Client: Which surface of the target does this binder cover?

Consultant: In the models, it covers a helical stretch and the neighbouring loops and strand of an HU family DNA-binding protein from Bacteroidales. Every structure and binding outcome we discuss is a computational prediction, and none comes from an assay.

Client: The target's sequence is: MNRRNIEKIMAAKLDVPEITVRPFVQAFLETISDCLMYRQHITIQNFGTFKPWKQVSRPVRNPQTGESLMLRPRISVKFTPSKSLFNKMNSCTDLISEKD

The starting minibinder, 89 residues long, is: SFRRVLQMIRDFIEAAEDVRRNADLSPEVDRNYRTIITFAKNLLRSIKDPGTTIRLVVLLIKTAIGLLAGEARKDLERLLDRVARRYLQ

A model of the two together, with the target as the first chain:
């Protein structure tokens, strides 16, 4: 599933053309990116939290030369689902009622 | 018209920024205002379709506000409704 597929599903839910929802999806993704670039967390009620975090510098080895070098620190993002989202994903009785 | 849609979004951004300048907002509330202002600015840049309506833009911004955690939701919704009322008449 890609962005185009998500826009199509959203358009169907809202009963509008895909081109109408496209700016909403664009604005949402850009807002997440912008907030994370400024090191803000984004908590979306009943969905989850996007949190920026810093990967620490660590040694790595060049497999071609065997040269050891320090990996530069990087900023990444962690997503933690809300309790509501987690419960929805695990509401299937087959997942809860394990026969094995 | 399309020009009215863009002007409504700009008016909302300005109104929300005015609240940040003139009120003693907690850090959490201020962060939520900034998040919605950023969303509205990005929406303003992303709208290309001249068929976009005031009602759709209001729905899009309300949806973003409704996703916020914390106390800013009611205030931002009321602010959006006040601004949009001028454009829905």
């Amino acid at each position: 599933m890609n962005r185009r597929n998500i826009e199509k599903i959203m358009a169907a839910k809202l009963d509008v053309p895909e081109i109408t929802v496209r700016p909403f999806v664009q604005a949402f993704l850009e807002t997440i990116s912008d907030c994370l670039m400024y090191r803000q967390h984004i908590t979306i009620q009943n969905f989850g939290t996007f949190k920026p975090w810093k990967q620490v510098s660590r040694p790595v080895r060049n497999p071609q030369t065997g040269e050891s070098l320090m990996l530069r620190p990087r900023i990444s993002v962690k997503f933690t689902p809300s309790k509501s989202l987690f419960n929805k994903m695990n509401s299937c009785t087959d997942l809860i009622s394990e026969k094995d | 018209s399309f020009r009215r849609v863009l002007q409504m979004i700009r008016d909302f951004i300005e109104a929300a920024e005015d609240v940040r300048r003139n009120a003693d907002l907690s850090p959490e509330v201020d962060r939520n205002y900034r998040t919605i202002i950023t969303f509205a600015k990005n929406l303003l840049r992303s709208i290309k379709d001249p068929g976009t309506t005031i009602r759709l833009v209001v729905l899009l911004i309300k949806t973003a506000i409704g996703l916020l955690a914390g106390e800013a939701r009611k205030d931002l919704e009321r602010l959006l409704d006040r601004v949009a009322r001028r454009y829905l008449q």

Call the best design so far the baseline. Is its interaction with the target likely to be reinforced by L43K+S46H?

Consultant: No, it is predicted to be undermined. Both substitutions put larger or more polar side chains on the binder's second helix. Neither the start nor this variant settles into a reliable pose, so contacts offer no explanation, and neither substitution can be blamed alone.

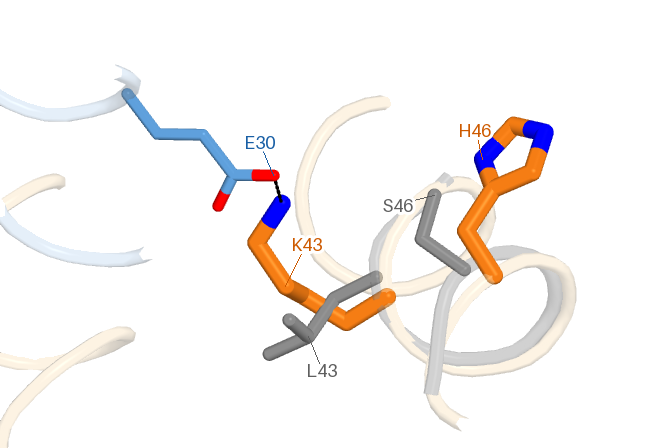
L43K+S46H near target E30, with the old binder laid onto the new pose, old side chains in gray, new ones in orange and target residues in blue. Dashes in these pictures mark polar contacts in a single prediction; some don't hold up in repeat predictions, and the text doesn't count them.

Client: Would F39G tighten or loosen the grip on the target?

Consultant: Loosen it, by the prediction. The placement is still uncertain, but glycine removes a large hydrophobic ring from helix 2 and tends to destabilize helices. Either could matter.

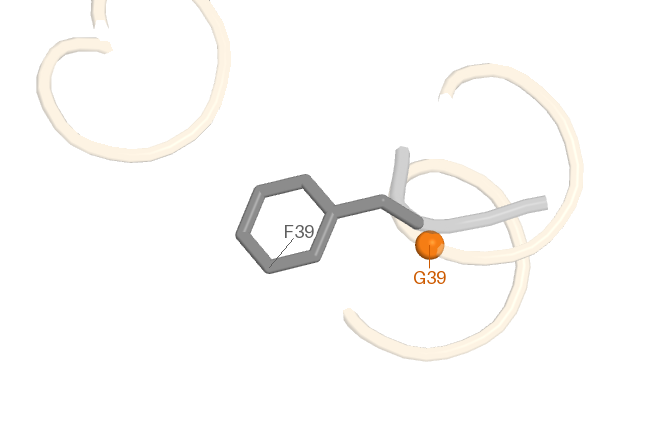
F39G, with the old binder laid onto the new pose and no target residue close enough to draw.

Client: True or false: relative to the baseline, N42M would favor binding.

Consultant: False; it is expected to disfavor binding. Methionine gives up the hydrogen-bonding amide at this helix 2 position, though without a trustworthy pose I cannot name a lost partner.

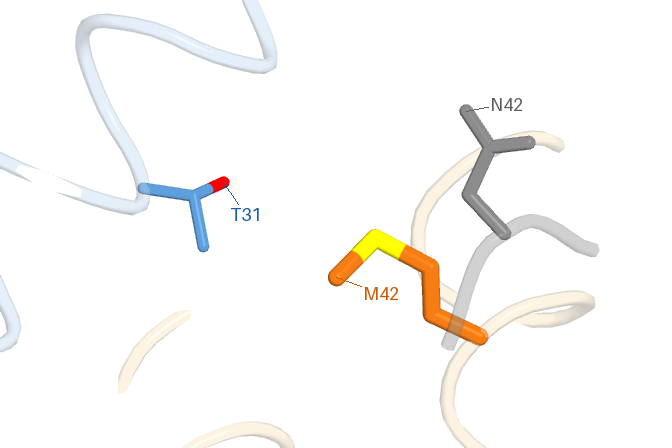
N42M near target T31, with the old binder laid onto the new pose.

Client: Is L56K likely to reinforce the interaction?

Consultant: No, the modelled interaction is undermined. A leucine on helix 3 becomes a charged lysine. The docking remains unresolved, so the cause is open, and the start is still the baseline.

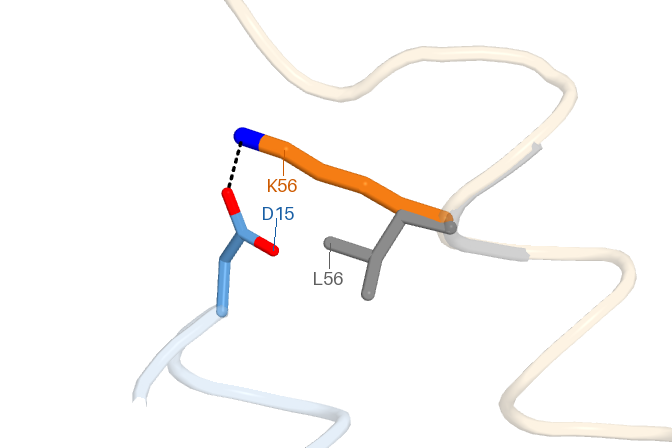
L56K near target D15, with the old binder laid onto the new pose.

Client: Would R34F tighten the grip or loosen it?

Consultant: Tighten it greatly, the prediction says. The binder now takes a well-defined pose, with its new F34 on helix 2 resting against target Q40. Plausibly a flat, neutral ring settles there more readily than a flexible, charged arginine, although that contact alone hardly explains so large a gain. R34F enters the baseline.

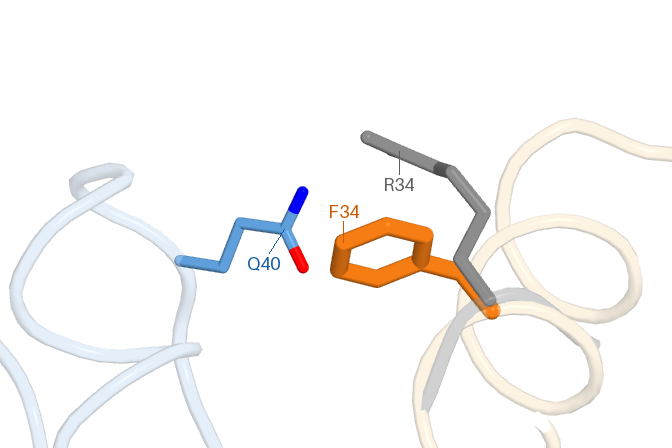
R34F beside target Q40.

Client: True or false: L68W would favor binding over this new baseline.

Consultant: False; it is predicted to disfavor binding strongly. Binder L68, on helix 3, nestles among target F28, I42 and I44, a hydrophobic patch spanning helix and strand. Tryptophan reaches target T31 and I32 but leaves I44. Next door, binder L67 loses both target I44 and its backbone hydrogen bond with target Q45, while binder D49 gains a contact with target I19. The bulky ring seems to pry the binder off the strand, so leucine stays.

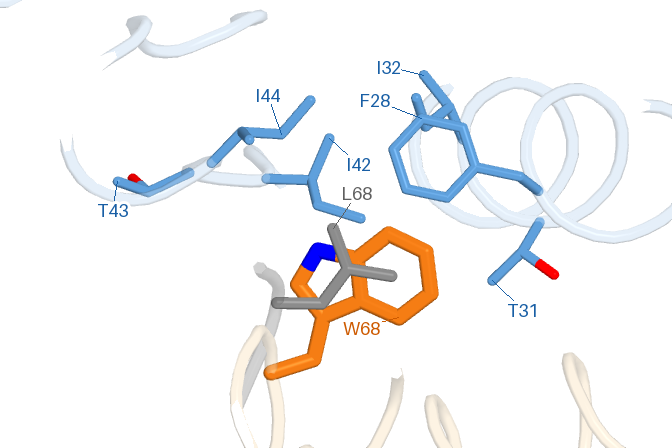
L68W among target F28, T31, I32, I42, T43 and I44.

Client: Is the interaction likely to be reinforced by L67K?

Consultant: No, it is expected to be badly undermined. Binder L67 lies against target F28 and I44. Lysine keeps I44 and the backbone bond to target Q45, and even adds a hydrogen bond there, but loses F28. Binder T63 also parts from target F24. I infer that extra polar bonding cannot repay placing a charge at this hydrophobic patch.

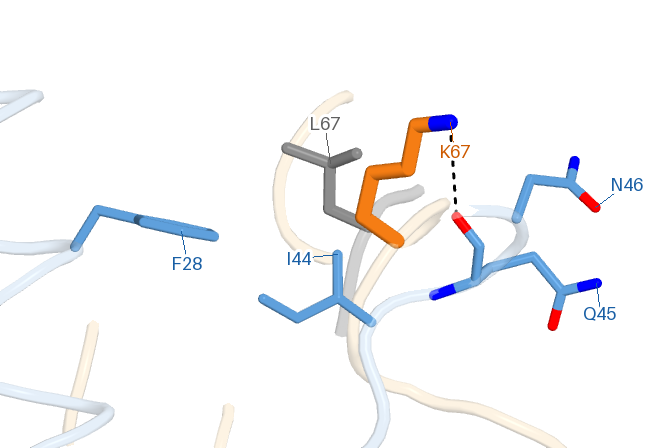
L67K with target F28, I44, Q45 and N46.

Client: Would L43F tighten or loosen the hold?

Consultant: Tighten it, in the model. Binder L43 touches P23 and A27 on the target helix, and phenylalanine keeps both while reaching target F24. Binder D49 also picks up target I19, and binder L56 meets target V16. The ring may fill this nonpolar surface more fully. L43F is carried forward.

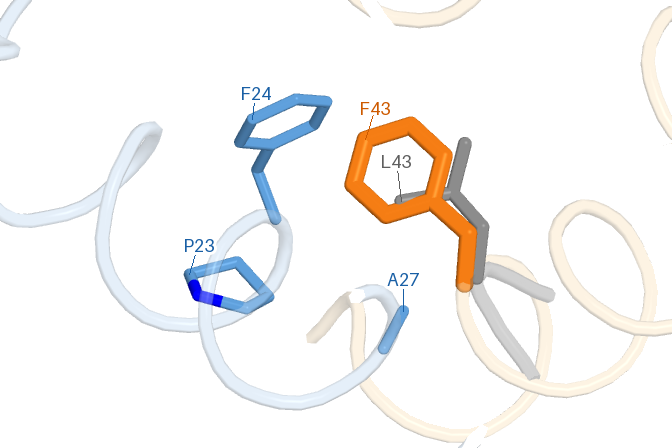
L43F against target P23, F24 and A27.

Client: True or false: S46A would favor binding.

Consultant: False; predicted binding is essentially unaffected. Serine on helix 2 contacts target P23, and alanine contacts both P23 and Q26. The hydroxyl has no hydrogen bond with the target to lose, which may be why either small residue serves. The baseline keeps serine.

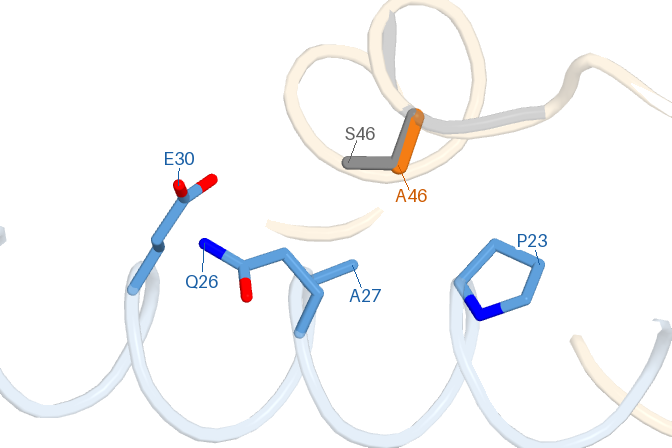
S46A near target P23, Q26, A27 and E30.

Client: Is N42T likely to strengthen the interaction?

Consultant: No, the computed interaction is much weaker. Binder N42 sits against target A27 and E30 and hydrogen-bonds to target T31 and D34. Threonine preserves the packing and adds target Q26, but makes neither bond, although the backbone of binder F39 now bonds to T31. The shorter, branched side chain probably cannot reach the amide's partners, so asparagine stays.

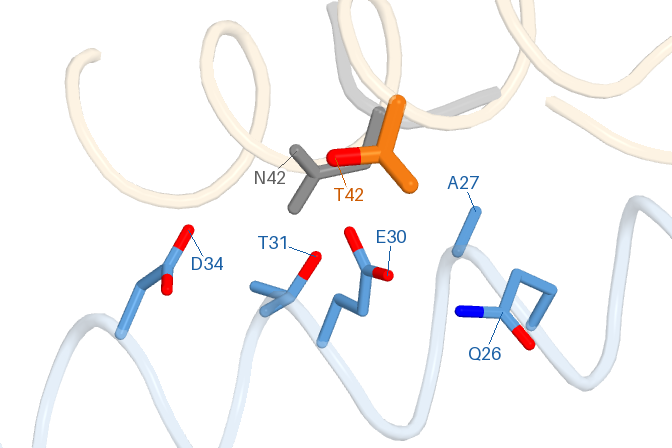
N42T with target Q26, A27, E30, T31 and D34.

Client: Would F43I tighten or loosen the grip?

Consultant: Loosen it considerably, as modelled. Isoleucine holds on to target F24 and A27 but lets go of P23. Other contacts slip too: binder F39 with target F24, binder N42 with target E30, and binder L56 with target V16. Branching next to the backbone may fit poorly here and disturb how the helices meet.

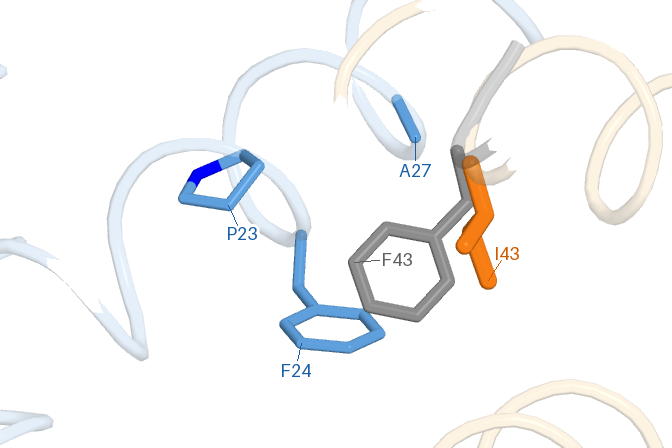
F43I against target P23, F24 and A27.

Client: True or false: relative to the baseline, R31N+L56Q would favor binding.

Consultant: True, according to the prediction. On helix 2, binder R31 only grazes target H41, and asparagine only grazes target Q40. On helix 3, binder L56 contacts target V16 and T20, whereas glutamine keeps just T20. These contacts do not explain the gain, and neither substitution can take the credit alone. Both join the baseline.

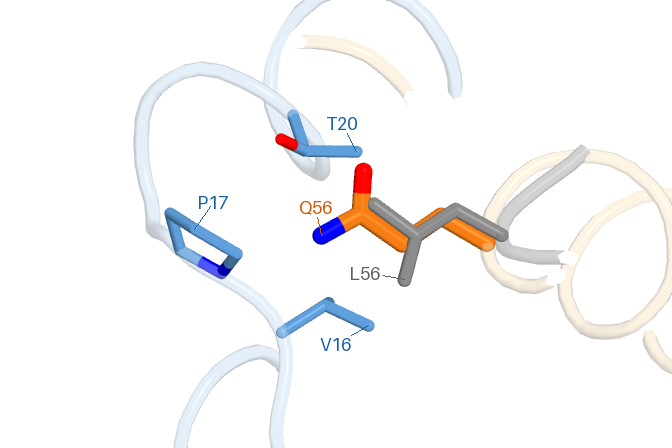
L56Q near target V16, P17 and T20.

Client: Is the interaction likely to be reinforced by D49Y?

Consultant: No, it is expected to stay about as it is. This binder loop position leans on target I19 with either side chain, so the ring apparently adds little. Elsewhere, binder T35 gains target C35 while binder Q56 loses target T20. Aspartate is retained.

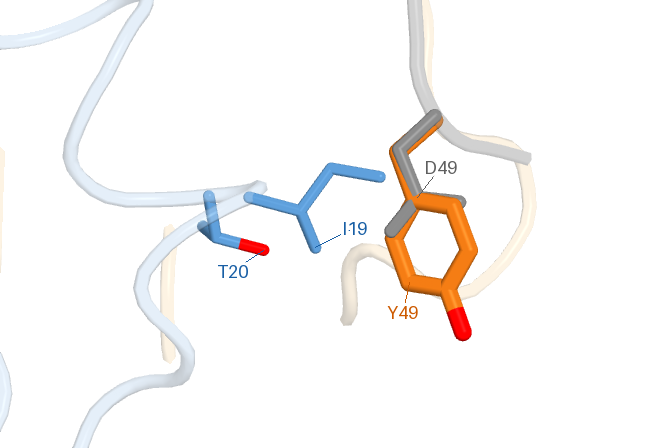
D49Y beside target I19 and T20.

Client: Would going back with F43L tighten or loosen the grip?

Consultant: Neither, by the prediction. Leucine keeps target P23 and A27 and gives up F24, while binder T35 and S46 gain target C35 and Q26, respectively. Those contacts might compensate. Phenylalanine stays, but its earlier advantage over leucine appears to depend on the rest of the binder.

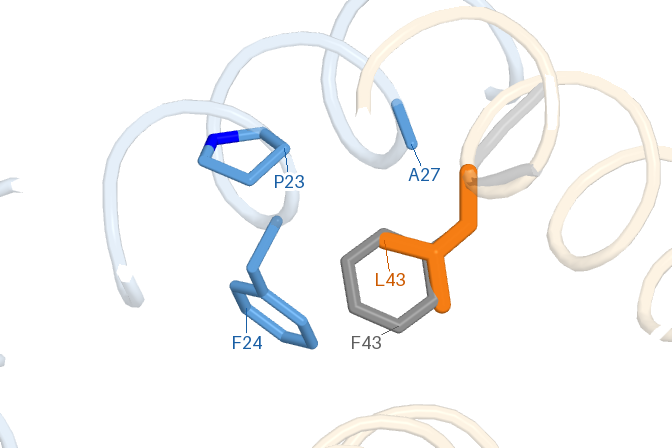
F43L against target P23, F24 and A27.

Client: True or false: N42D would favor binding.

Consultant: False; it is computed to disfavor binding heavily, and the binder no longer has a dependable pose. Aspartate is nearly the shape of asparagine, but it is negatively charged and lacks the hydrogen-bond donor. Since binder N42 bonds to target T31 and D34 and lies against target E30, repulsion from those acidic residues is a reasonable inference.

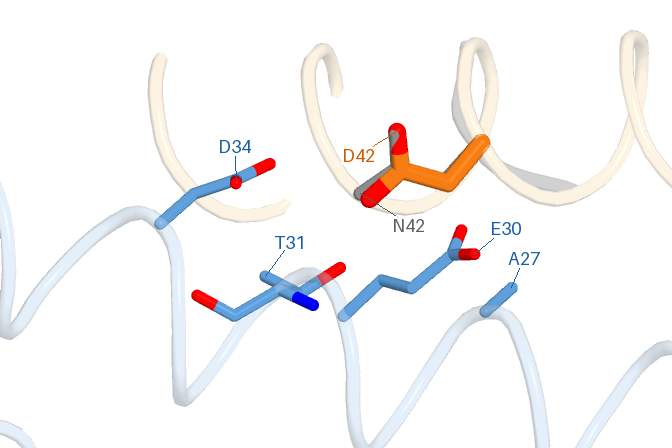
N42D laid onto the earlier design's pose, with target A27, E30, T31 and D34.

Client: Is N31Y likely to reinforce the interaction?

Consultant: No, the prediction leaves it about level. Where asparagine brushes target Q40, tyrosine rests on it and hydrogen-bonds to the backbone of target H41. Binder R45 also forms a salt bridge with target E30. The added contacts bring no clear benefit, perhaps because water competes for these polar groups. The baseline keeps asparagine.

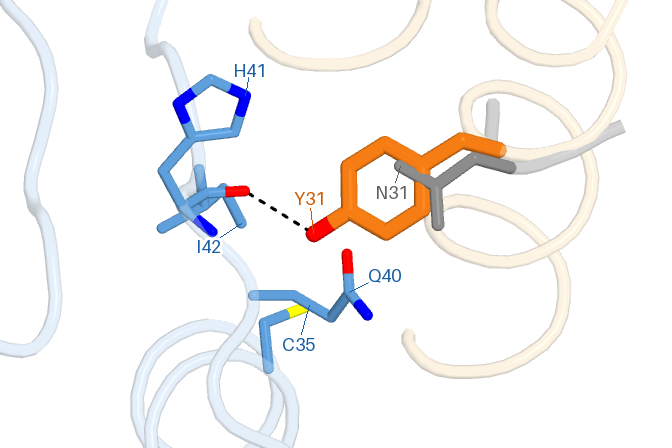
N31Y with target C35, Q40, H41 and I42.

Client: Would F43Y tighten or loosen the hold?

Consultant: Neither, in the model. Tyrosine covers target P23, F24 and A27 just as phenylalanine does, so its hydroxyl seems tolerated without being useful. The baseline is unchanged.

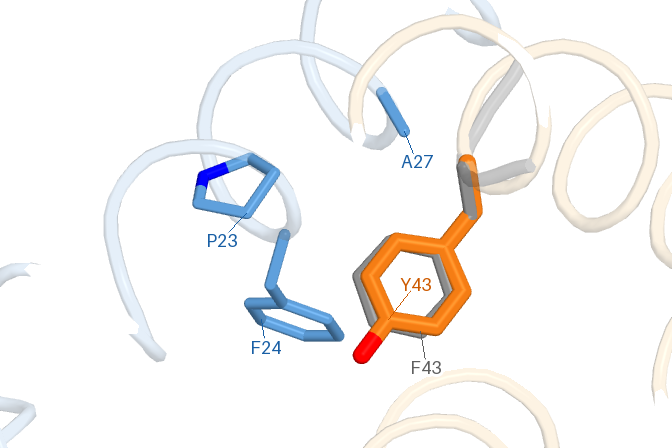
F43Y against target P23, F24 and A27.

Client: Which design ranks best overall?

Consultant: The one carrying R31N+R34F+L43F+L56Q. It is predicted to bind far better than the start, with a confidently modelled interface. Its sequence is: SFRRVLQMIRDFIEAAEDVRRNADLSPEVDNNYFTIITFAKNFLRSIKDPGTTIRQVVLLIKTAIGLLAGEARKDLERLLDRVARRYLQ

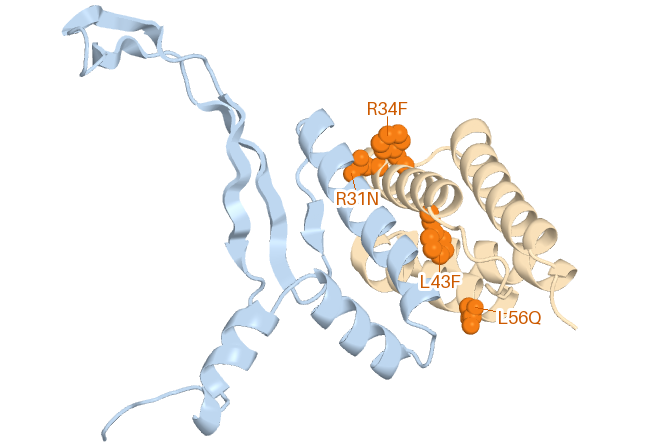
The whole final complex, with the target pale blue, the binder pale orange and the side chains that differ from the start as orange spheres.

Client: So what does this target want from a binder?

Consultant: The predictions favor hydrophobic coverage from the binder's second and third helices, together with a precisely placed polar residue. Binder F39 and F43 cover the target helix across P23, F24, A27, F28 and T31, and binder L60 and T63 also meet target F24. Binder L67 and L68 connect target F28 to the strand residues I44 and I42, with a backbone hydrogen bond from L67 to target Q45. Leucine is preferred to lysine at binder position 67 and to tryptophan at 68.

The polar residue is binder N42, whose neutral amide bonds to target T31 and D34. Methionine, threonine and aspartate all lower predicted binding there. At binder position 34, phenylalanine is strongly favored over arginine, and in the final model it rests on target Y38. Binder position 43 accepts phenylalanine, tyrosine or, in the final background, leucine, but isoleucine fares poorly.

Binder positions 31, 46 and 49 are more forgiving, with tyrosine, alanine and tyrosine, respectively, changing little. The predictions also argue against glycine at binder position 39 and lysine at 56, though both come from variants with uncertain poses. Above all, they favor preserving the hydrophobic fit and the asparagine's hydrogen bonds over adding contacts around the edge.